A phenylalanine, flanked on its strand by an arginine and a leucine, marks this site on small ribosomal subunit protein bS6 from Pseudomonadota.

Target sequence: MNCYEHTFIAKQDLSESQNQKLIDKYENIINKNLGKVLKTEKWGLRNLAYKIKNNRKGFYFHIKFEGVGKTVEELEGAENIDEILLRFLTVKVKKHDLDINYFEKKDDYKP

Starting antibody Fv: VH: QVQLVQSGAEVKKPGASVKVSCKAFGYTFTKYGIHWVRQAPGQGLEWVGWINPDDGETNYAQKFQGRVTMTRDTSISTAYMELSRLRSDDTAVYYCARERNKSFILAIWGQGTMVTVSS VL: DIQMTQSPSSVSASVGDRVTIACRASESFIFLLNWYQQRPGKAPQLLIYARSQLHSGVPSRFSGSGSGTDFTLTINSLQPEDFATYYCQQGFDGLITFGGGTKLEIK

Backbone model:
């Protein structure tokens, strides 16, 4: 089992219920594919550096999970064809820090 | 096999324009973004901009705004970069590169096109 | 704009040595950090993506690490084919910027 941090950005015009459905979708993919979700964070609606598919903003999501290469392959494969997603990134880390909210100290970051 | 094949070397005079092509093979051209990166002789890599081949959306580095135009022709799986009002410091190898997925990871690179601007 | 500073600008090393190349971002908010290898006269090639993930076909002697503003590329047990220039690159939701490069030369 490896530790992964996964960040994705969704279109700016999602409702709260659509945001929750999106989280549920990708948590399920992780859990069904030899993974275990440890923590999911909503980082909110934030500015993009430039427009992507006519969005100047996007909803940022962050998932800390454990899994294997197949977990990441299935997750990113599903995201790659999802029209709601603008960008995504998976980073392999040595260990998780579940006590820190990455963005609370970085809320003033605006490009 | 997935690859990008670029047009041949160009020699231009200051004030002219150049249009470099980048033909994609072995994958669905519209599914992945195409980036252009240049490298002056003896220098590092410099990002020029990006095009989404699906809808033609572009984003250019600030340095090139107003001088660069990126286009594509989906019927022949080819991306283009045109740079106008050339000057001697535009002399460089120009690379096209394809994204790995919906992230700015440049996984596949063309062979490069040397553009020389000399009086 | 985020500036990427690589150090050293060049390094001399012998086959079998361990080499570490650094890349520092001007701002602390970097999600995506990639490394590229460029052999003389060749196009750049993706080496490491997302800080630490090896691209397909890249030998395990290459590794990447780091977080925040500080990132490293490590090459364990240098081979003759590793003498090249190495570039870091950032860009997740915006502009792509490259580091200035680190030239790795044979001693």
């Amino acid at each position: 089992m490896n530790c992964y941090e996964h960040t994705f950005i969704a279109k700016q015009d999602l409702s709260e219920s659509q945001n929750q459905k999106l989280i549920d979708k990708y948590e399920n993919i992780i859990n069904k594919n030899l993974g275990k979700v440890l923590k999911t964070e909503k980082w909110g609606l934030r500015n993009l550096a430039y427009k992507i598919k006519n969005n100047r903003k996007g909803f940022y999501f962050h998932i800390k999970f454990e899994g294997v290469g197949k977990t990441v392959e299935e997750l990113e494969g599903a995201e790659n064809i999802d029209e709601i997603l603008l960008r995504f990134l998976t980073v392999k880390v040595k260990k998780h820090d579940l006590d820190i909210n990455y963005f609370e100290k970085k809320d003033d970051y605006k490009p | 096999q997935v690859q990008l094949v670029q047009s041949g070397a160009e020699v231009k005079k200051p004030g002219a324009s150049v249009k470099v092509s980048c033909k994609a093979f072995g994958y669905t051209f519209t599914k992945y973004g195409i980036h252009w990166v240049r490298q002056a002789p003896g220098q590092g890599l410099e990002w020029v901009g990006w095009i989404n081949p699906d809808d033609g959306e572009t984003n250019y580095a600030q340095k090139f705004q107003g001088r660069v135009t990126m286009t594509r022709d989906t019927s022949i799986s080819t991306a283009y970069m045109e740079l106008s009002r050339l000057r001697s410091d535009d002399t460089a190898v120009y690379y096209c590169a394809r994204e790995r997925n919906k992230s700015f990871i440049l996984a596949i690179w063309g062979q490069g096109t040397m553009v020389t601007v000399s009086s | 704009d985020i500036q990427m500073t690589q150090s050293p600008s060049s390094v001399s090393a012998s086959v079998g040595d361990r080499v570490t190349i650094a890349c520092r971002a001007s701002e602390s908010f970097i999600f995506l950090l990639n490394w590229y290898q460029q052999r003389p006269g060749k196009a750049p090639q993706l080496l490491i993506y997302a800080r630490s993930q090896l691209h397909s076909g890249v030998p395990s002697r290459f590794s990447g690490s780091g977080s925040g503003t500080d990132f490293t590329l490590t090459i364990n047990s240098l081979q003759p084919e590793d003498f090249a220039t190495y570039y870091c690159q950032q860009g997740f939701d915006g502009l792509i910027t490259f580091g200035g490069g680190t030239k790795l030369e044979i001693k």

All structures and binding effects here were computed, not measured, and may be mistaken. Binder residues are marked HC (heavy chain) or LC (light chain) and numbered sequentially along each chain; unmarked residues belong to the target.

## Step 1: HC F104Q/LC F31G

The predicted verdict on HC F104Q/LC F31G was favorable, and the pair was kept. In CDR-H3, HC Gln104 traded the phenylalanine's packing against Arg87 for a hydrogen bond to Tyr50. In CDR-L1, LC Gly31 gave up Thr7 and Trp43 and only grazed Val91, while LC Ile30 settled against Trp43. Either replacement could have supplied the gain.

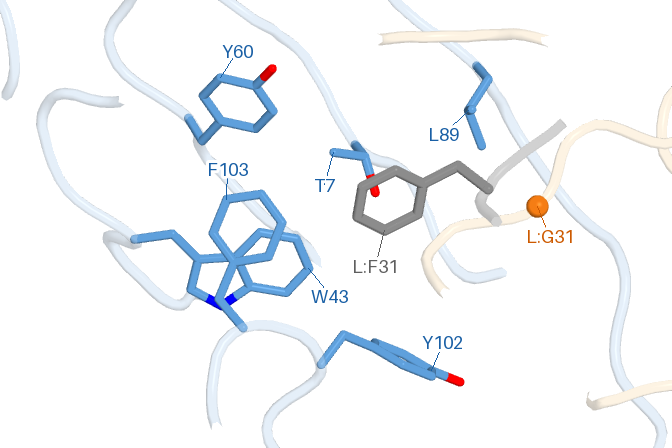
LC F31G is shown near Thr7 and Trp43, with the old side chain gray, the new residue orange and target residues blue. Each close-up shows one of several predicted models, with close polar atoms joined by dashes; the text follows the consensus of the predictions, so the two can differ.

## Step 2: HC E57A/LC F92R

Grafting HC E57A/LC F92R onto the running best greatly loosened its predicted grip. HC Glu57 had hydrogen-bonded to the backbone of Lys53 and Asn54, and LC Phe92 in CDR-L3 had nestled among Thr7, Ile9, Arg87, Phe88 and Leu89. The variant could not be placed reliably. Arginine probably suited that largely nonpolar patch poorly, although neither replacement was tested alone.

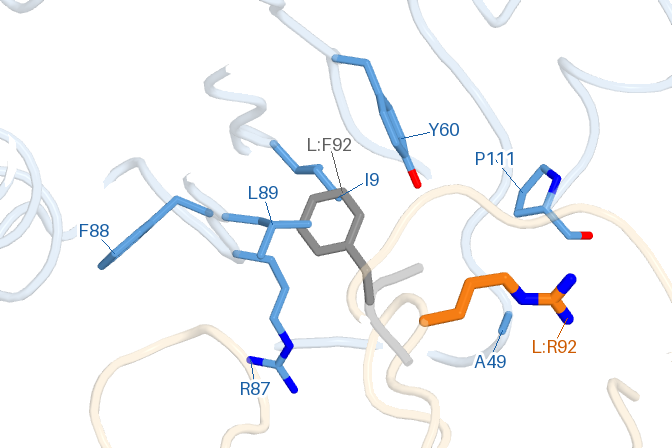
LC F92R is shown with Ile9, Arg87, Phe88 and Leu89.

## Step 3: HC Y32N/W50L

The modelled complex bearing HC Y32N/W50L was about as tight as the running best. In CDR-H1, HC Asn32 lost a faint contact with Asn80. In CDR-H2, HC Leu50 leaned on Tyr50, whereas the tryptophan had brushed Arg87.

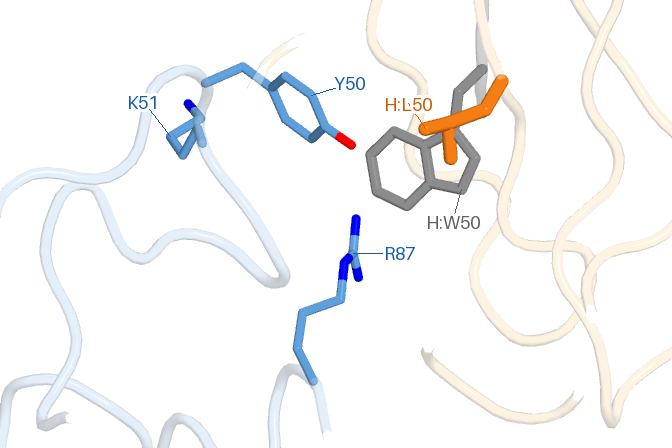
HC W50L is shown with Tyr50, Lys51 and Arg87.

## Step 4: HC N52D/LC L32A

The HC N52D/LC L32A variant was predicted to perform far better and became the running best. HC Asn52 had scarcely reached Lys53; now HC Asp52 and HC Asp54 both formed salt bridges with it, and the like charge of HC Lys102 no longer lay close by. The smaller LC Ala32 still rested on Leu89. Charge pairing is a plausible explanation, but the alanine may also have contributed.

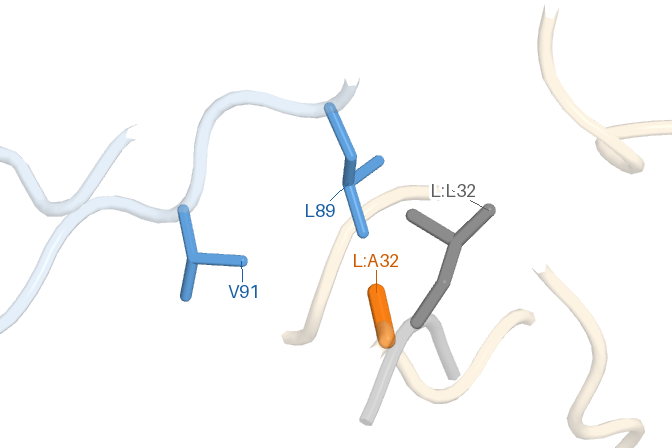
LC L32A is shown beside Leu89 and Val91.

## Step 5: HC Y32F/E57D

In short, HC Y32F/E57D left predicted binding unchanged. HC Phe32 skimmed Asn80 as tyrosine had. The shorter HC Asp57 exchanged packing on Lys51 and hydrogen bonds to the Lys53 and Asn54 backbone for a salt bridge with Lys51, perhaps an even trade.

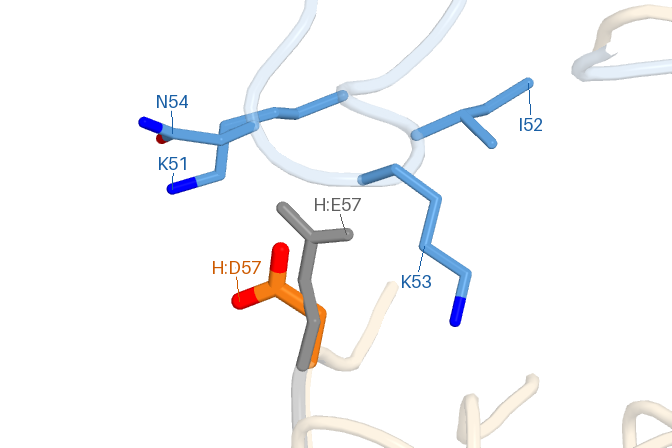
HC E57D is shown with Lys51, Lys53 and Asn54.

## Step 6: HC T58A

For HC T58A, the computed verdict was favorable, and the replacement was carried forward. Neither residue at this CDR-H2 position made lasting contact with the target. Elsewhere, HC Trp50 gained a hydrogen bond to Tyr50 and packing against Arg87, and LC Leu95 met Tyr50. The benefit was presumably indirect, through a shift in how the loops sat.

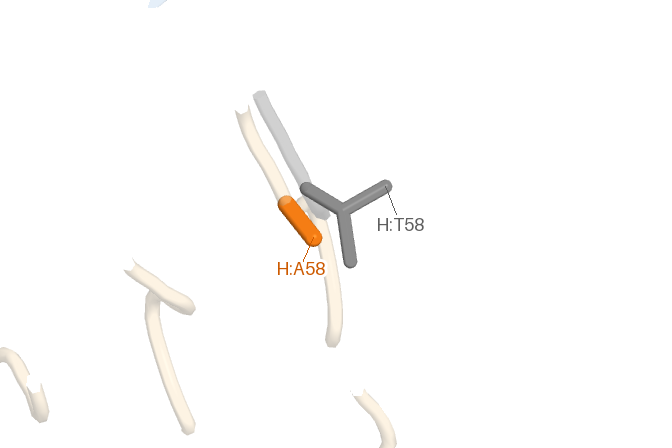
HC T58A is shown with no target residue near enough to draw.

## Step 7: LC G31F/R51T

Adding LC G31F/R51T left the predicted grip unchanged. LC Phe31 reached Thr7 and Leu89, and LC Ile30 met Tyr102. However, LC Thr51 in CDR-L2 lost the arginine's contact with Val91, and the LC Gly94 backbone lost its hydrogen bond to Tyr50.

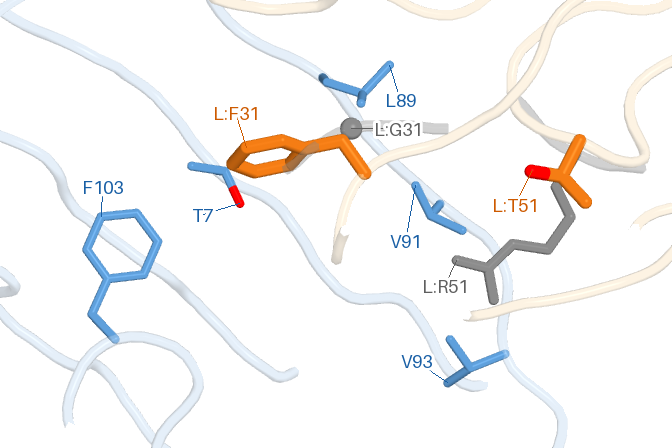
LC G31F/R51T is shown with Thr7, Leu89 and Val91.

## Step 8: LC G31F/Q53T

The complex bearing LC G31F/Q53T was expected to be about as tight as the running best. The ring again covered Thr7 and Leu89, and LC Ile30 reached Tyr102. LC Thr53 gave up only a glancing contact with Lys92.

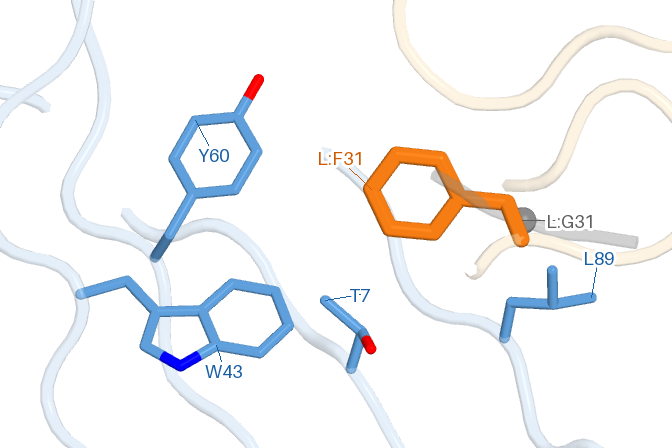
LC G31F is shown with Thr7, Trp43, Tyr60 and Leu89.

## Step 9: LC G31F

Alone, LC G31F performed on par with the running best in the prediction. Phenylalanine lay against Thr7 and Trp43, where glycine had merely grazed Leu89. This indifference hints that HC Gln104 drove the gain in step 1, though the surrounding residues had since changed.

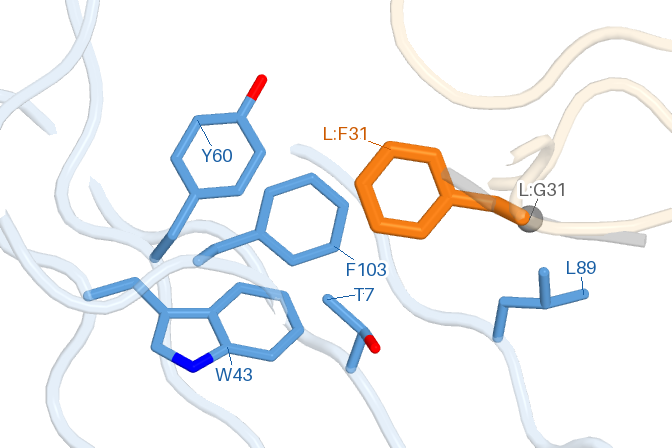
LC G31F is shown near Thr7, Trp43 and Leu89.

## Step 10: LC R51T

The prediction for LC R51T alone was essentially no change. The Val91 contact and the bond from LC Gly94 to Tyr50 disappeared again, while HC Gln104 packed against Arg87 and hydrogen-bonded to it, possibly in compensation.

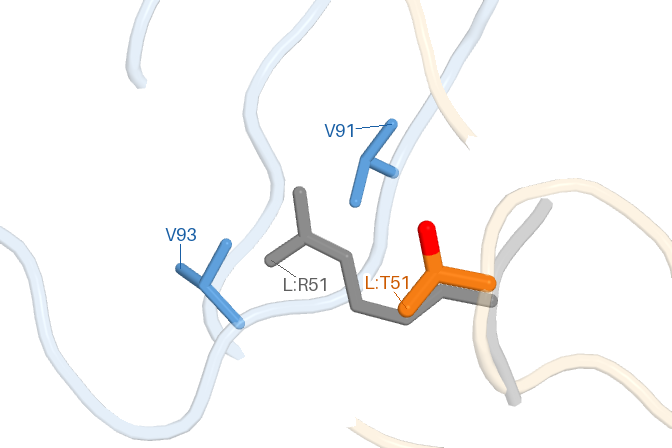
LC R51T is shown beside Val91 and Val93.

## Step 11: HC D55F/LC G31A

The modelled verdict on HC D55F/LC G31A was neutral. HC Asp55 had only skirted Lys53 and Asn54, whereas phenylalanine pressed against Lys53, as did HC Glu57. LC Ala31 lightly touched Leu89 and Val91. The charge of HC Asp55, which had formed no salt bridge, appeared dispensable.

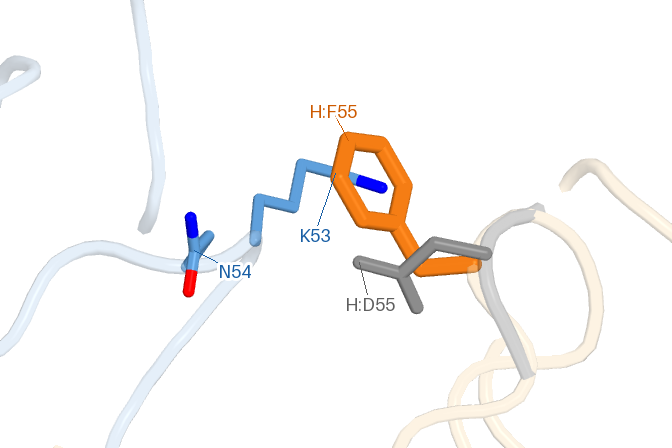
HC D55F is shown with Lys53 and Asn54.

## Step 12: LC Q53T

Grafting LC Q53T alone onto the running best left its expected grip unchanged. Glutamine's marginal contact with Lys92 vanished, suggesting that it had contributed little.

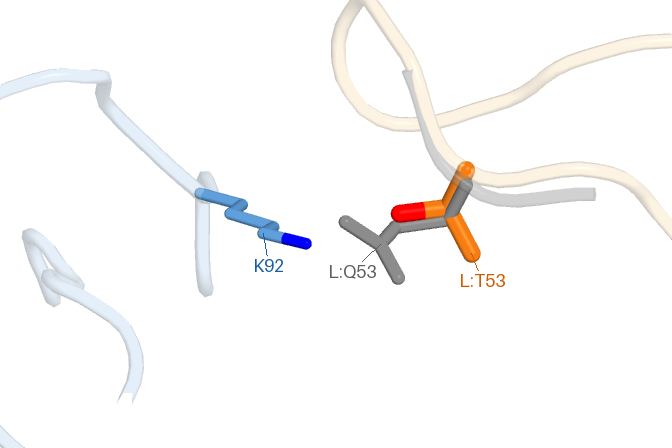
LC Q53T is shown near Lys92.

## Step 13: HC S103W/LC F92N

The complex bearing HC S103W/LC F92N was predicted to be far looser. LC Asn92 withdrew from the patch of Thr7, Ile9, Arg87, Phe88 and Leu89, and HC Trp103 took it over, where serine had only brushed the edge. HC Lys102 gained a backbone hydrogen bond to Arg87 but lost its bonds to the Glu79 and Asp82 backbone, and HC Arg100 lost its salt bridge with Glu76. Filling the patch from CDR-H3 apparently cost that loop its polar anchors, although the two replacements were not separated.

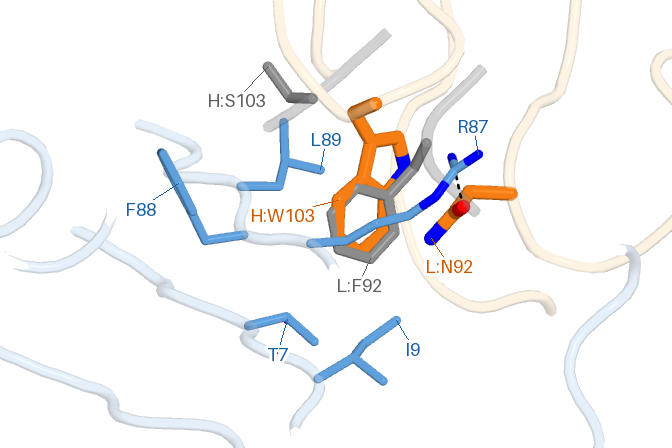
HC S103W/LC F92N is shown with Thr7, Ile9, Arg87, Phe88 and Leu89.

## Step 14: HC E57M/N101F

The HC E57M/N101F variant was computed to perform on par with the running best. HC Met57 shed weak loop contacts. HC Phe101 extended its packing from Phe88 to the helical Glu76 and Asn80. Possibly offsetting this, HC Lys102 released Glu79 and Asn80, and LC Leu95 left Tyr50.

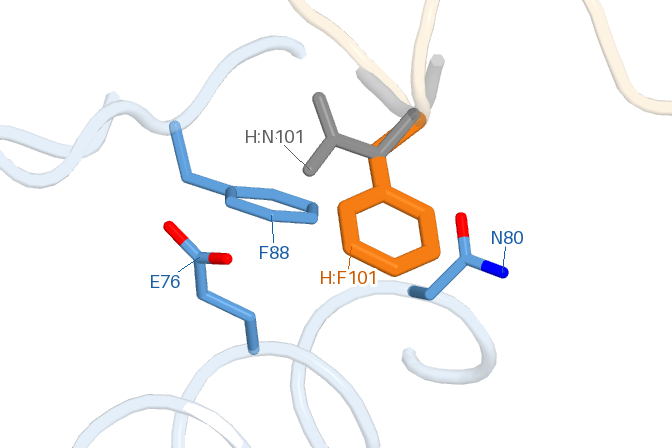
HC N101F is shown with Glu76, Asn80 and Phe88.

## Step 15: HC W50L/N59Y

In brief, HC W50L/N59Y brought no predicted change. Both positions still lay against Tyr50, but leucine lacked the tryptophan's hydrogen bond to it and its contact with Arg87. Backbone bonds from LC Phe92 to Arg87 and LC Gly94 to Tyr50 also went. The contacts do not explain why these losses were tolerated.

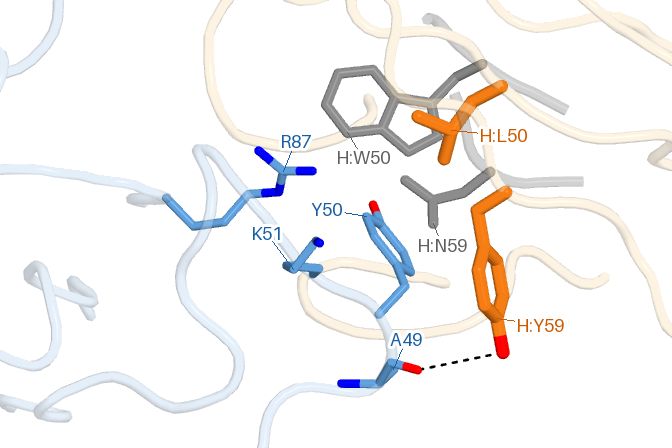
HC W50L/N59Y is shown with Ala49, Tyr50, Lys51 and Arg87.

## Step 16: HC N101R/LC G94P

For HC N101R/LC G94P, the predicted verdict was unfavorable. HC Arg101 kept Phe88, reached Asn80 and added a salt bridge with Glu76. LC Pro94 lost glycine's backbone bond to Tyr50 and only grazed Ala49, while LC Phe92 lost its bond to Arg87. Step 15 had tolerated both losses, so proline's rigidity or arginine's bulk and charge may have mattered more.

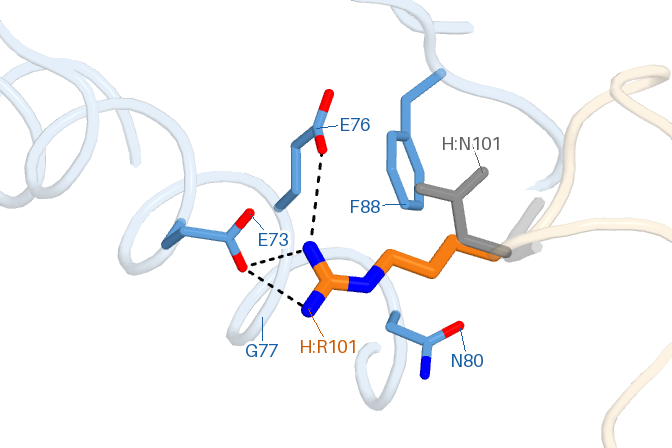
HC N101R is shown with Glu76, Asn80 and Phe88.

## Step 17: HC D54N/LC L95I

Adding HC D54N/LC L95I loosened the predicted grip. Neutral HC Asn54 escaped the like charge of Glu83 but forfeited the salt bridge with Lys53. LC Ile95 met Tyr50 as leucine had. The lost bridge is the likelier cause, though it was not isolated.

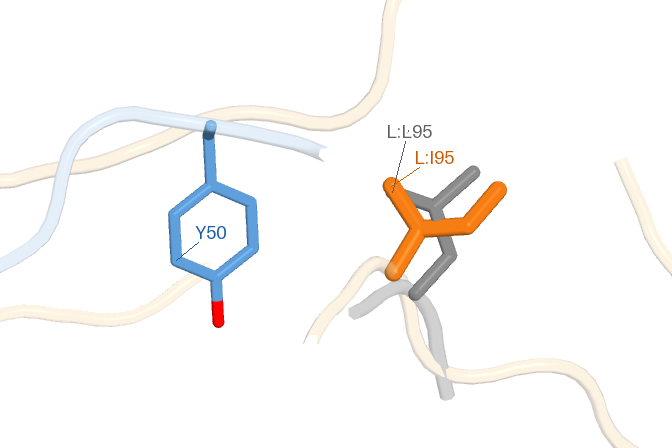
LC L95I is shown beside Tyr50.

## The resulting design

The overall best came from step 6, combined HC N52D/T58A/F104Q with LC F31G/L32A, and was predicted to bind far better than the start.

Final sequence: VH: QVQLVQSGAEVKKPGASVKVSCKAFGYTFTKYGIHWVRQAPGQGLEWVGWIDPDDGEANYAQKFQGRVTMTRDTSISTAYMELSRLRSDDTAVYYCARERNKSQILAIWGQGTMVTVSS VL: DIQMTQSPSSVSASVGDRVTIACRASESFIGALNWYQQRPGKAPQLLIYARSQLHSGVPSRFSGSGSGTDFTLTINSLQPEDFATYYCQQGFDGLITFGGGTKLEIK

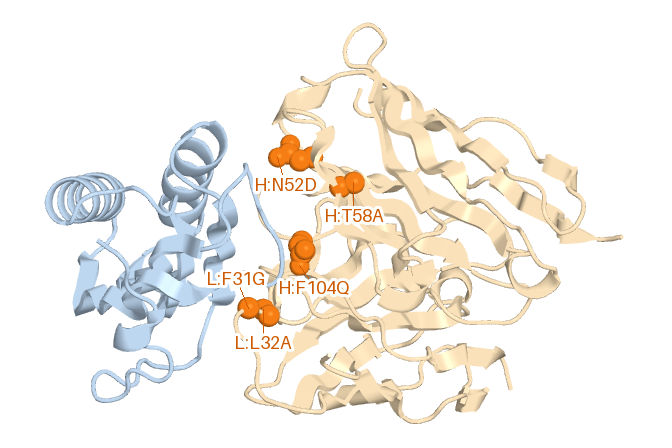
The whole complex is shown with the target pale blue, the binder pale orange and side chains that differ from the start as orange spheres.

The predictions favor an aromatic ring, LC Phe92, on the strand patch around Ile9 and Phe88, and two carboxylates, HC Asp52 and HC Asp54, at Lys53. They favor keeping the basic residues of CDR-H3, with HC Arg100 paired to Glu76 and HC Lys102 bonded to the backbone of Glu79, Asp82 and Leu85. In the preferred arrangement, Tyr50 receives hydrogen bonds and packing from partners including HC Gln104 and LC Leu95, and small alanines occupy HC position 58 and LC position 32.

LC positions 31, 51 and 53 appear tolerant, and extra packing at LC position 31 offers no predicted gain. On the evidence of paired replacements, the predictions argue against a charged or polar residue at LC position 92, even with tryptophan supplied from CDR-H3, against combining HC Arg101 with LC Pro94, and probably against removing the charge of HC Asp54.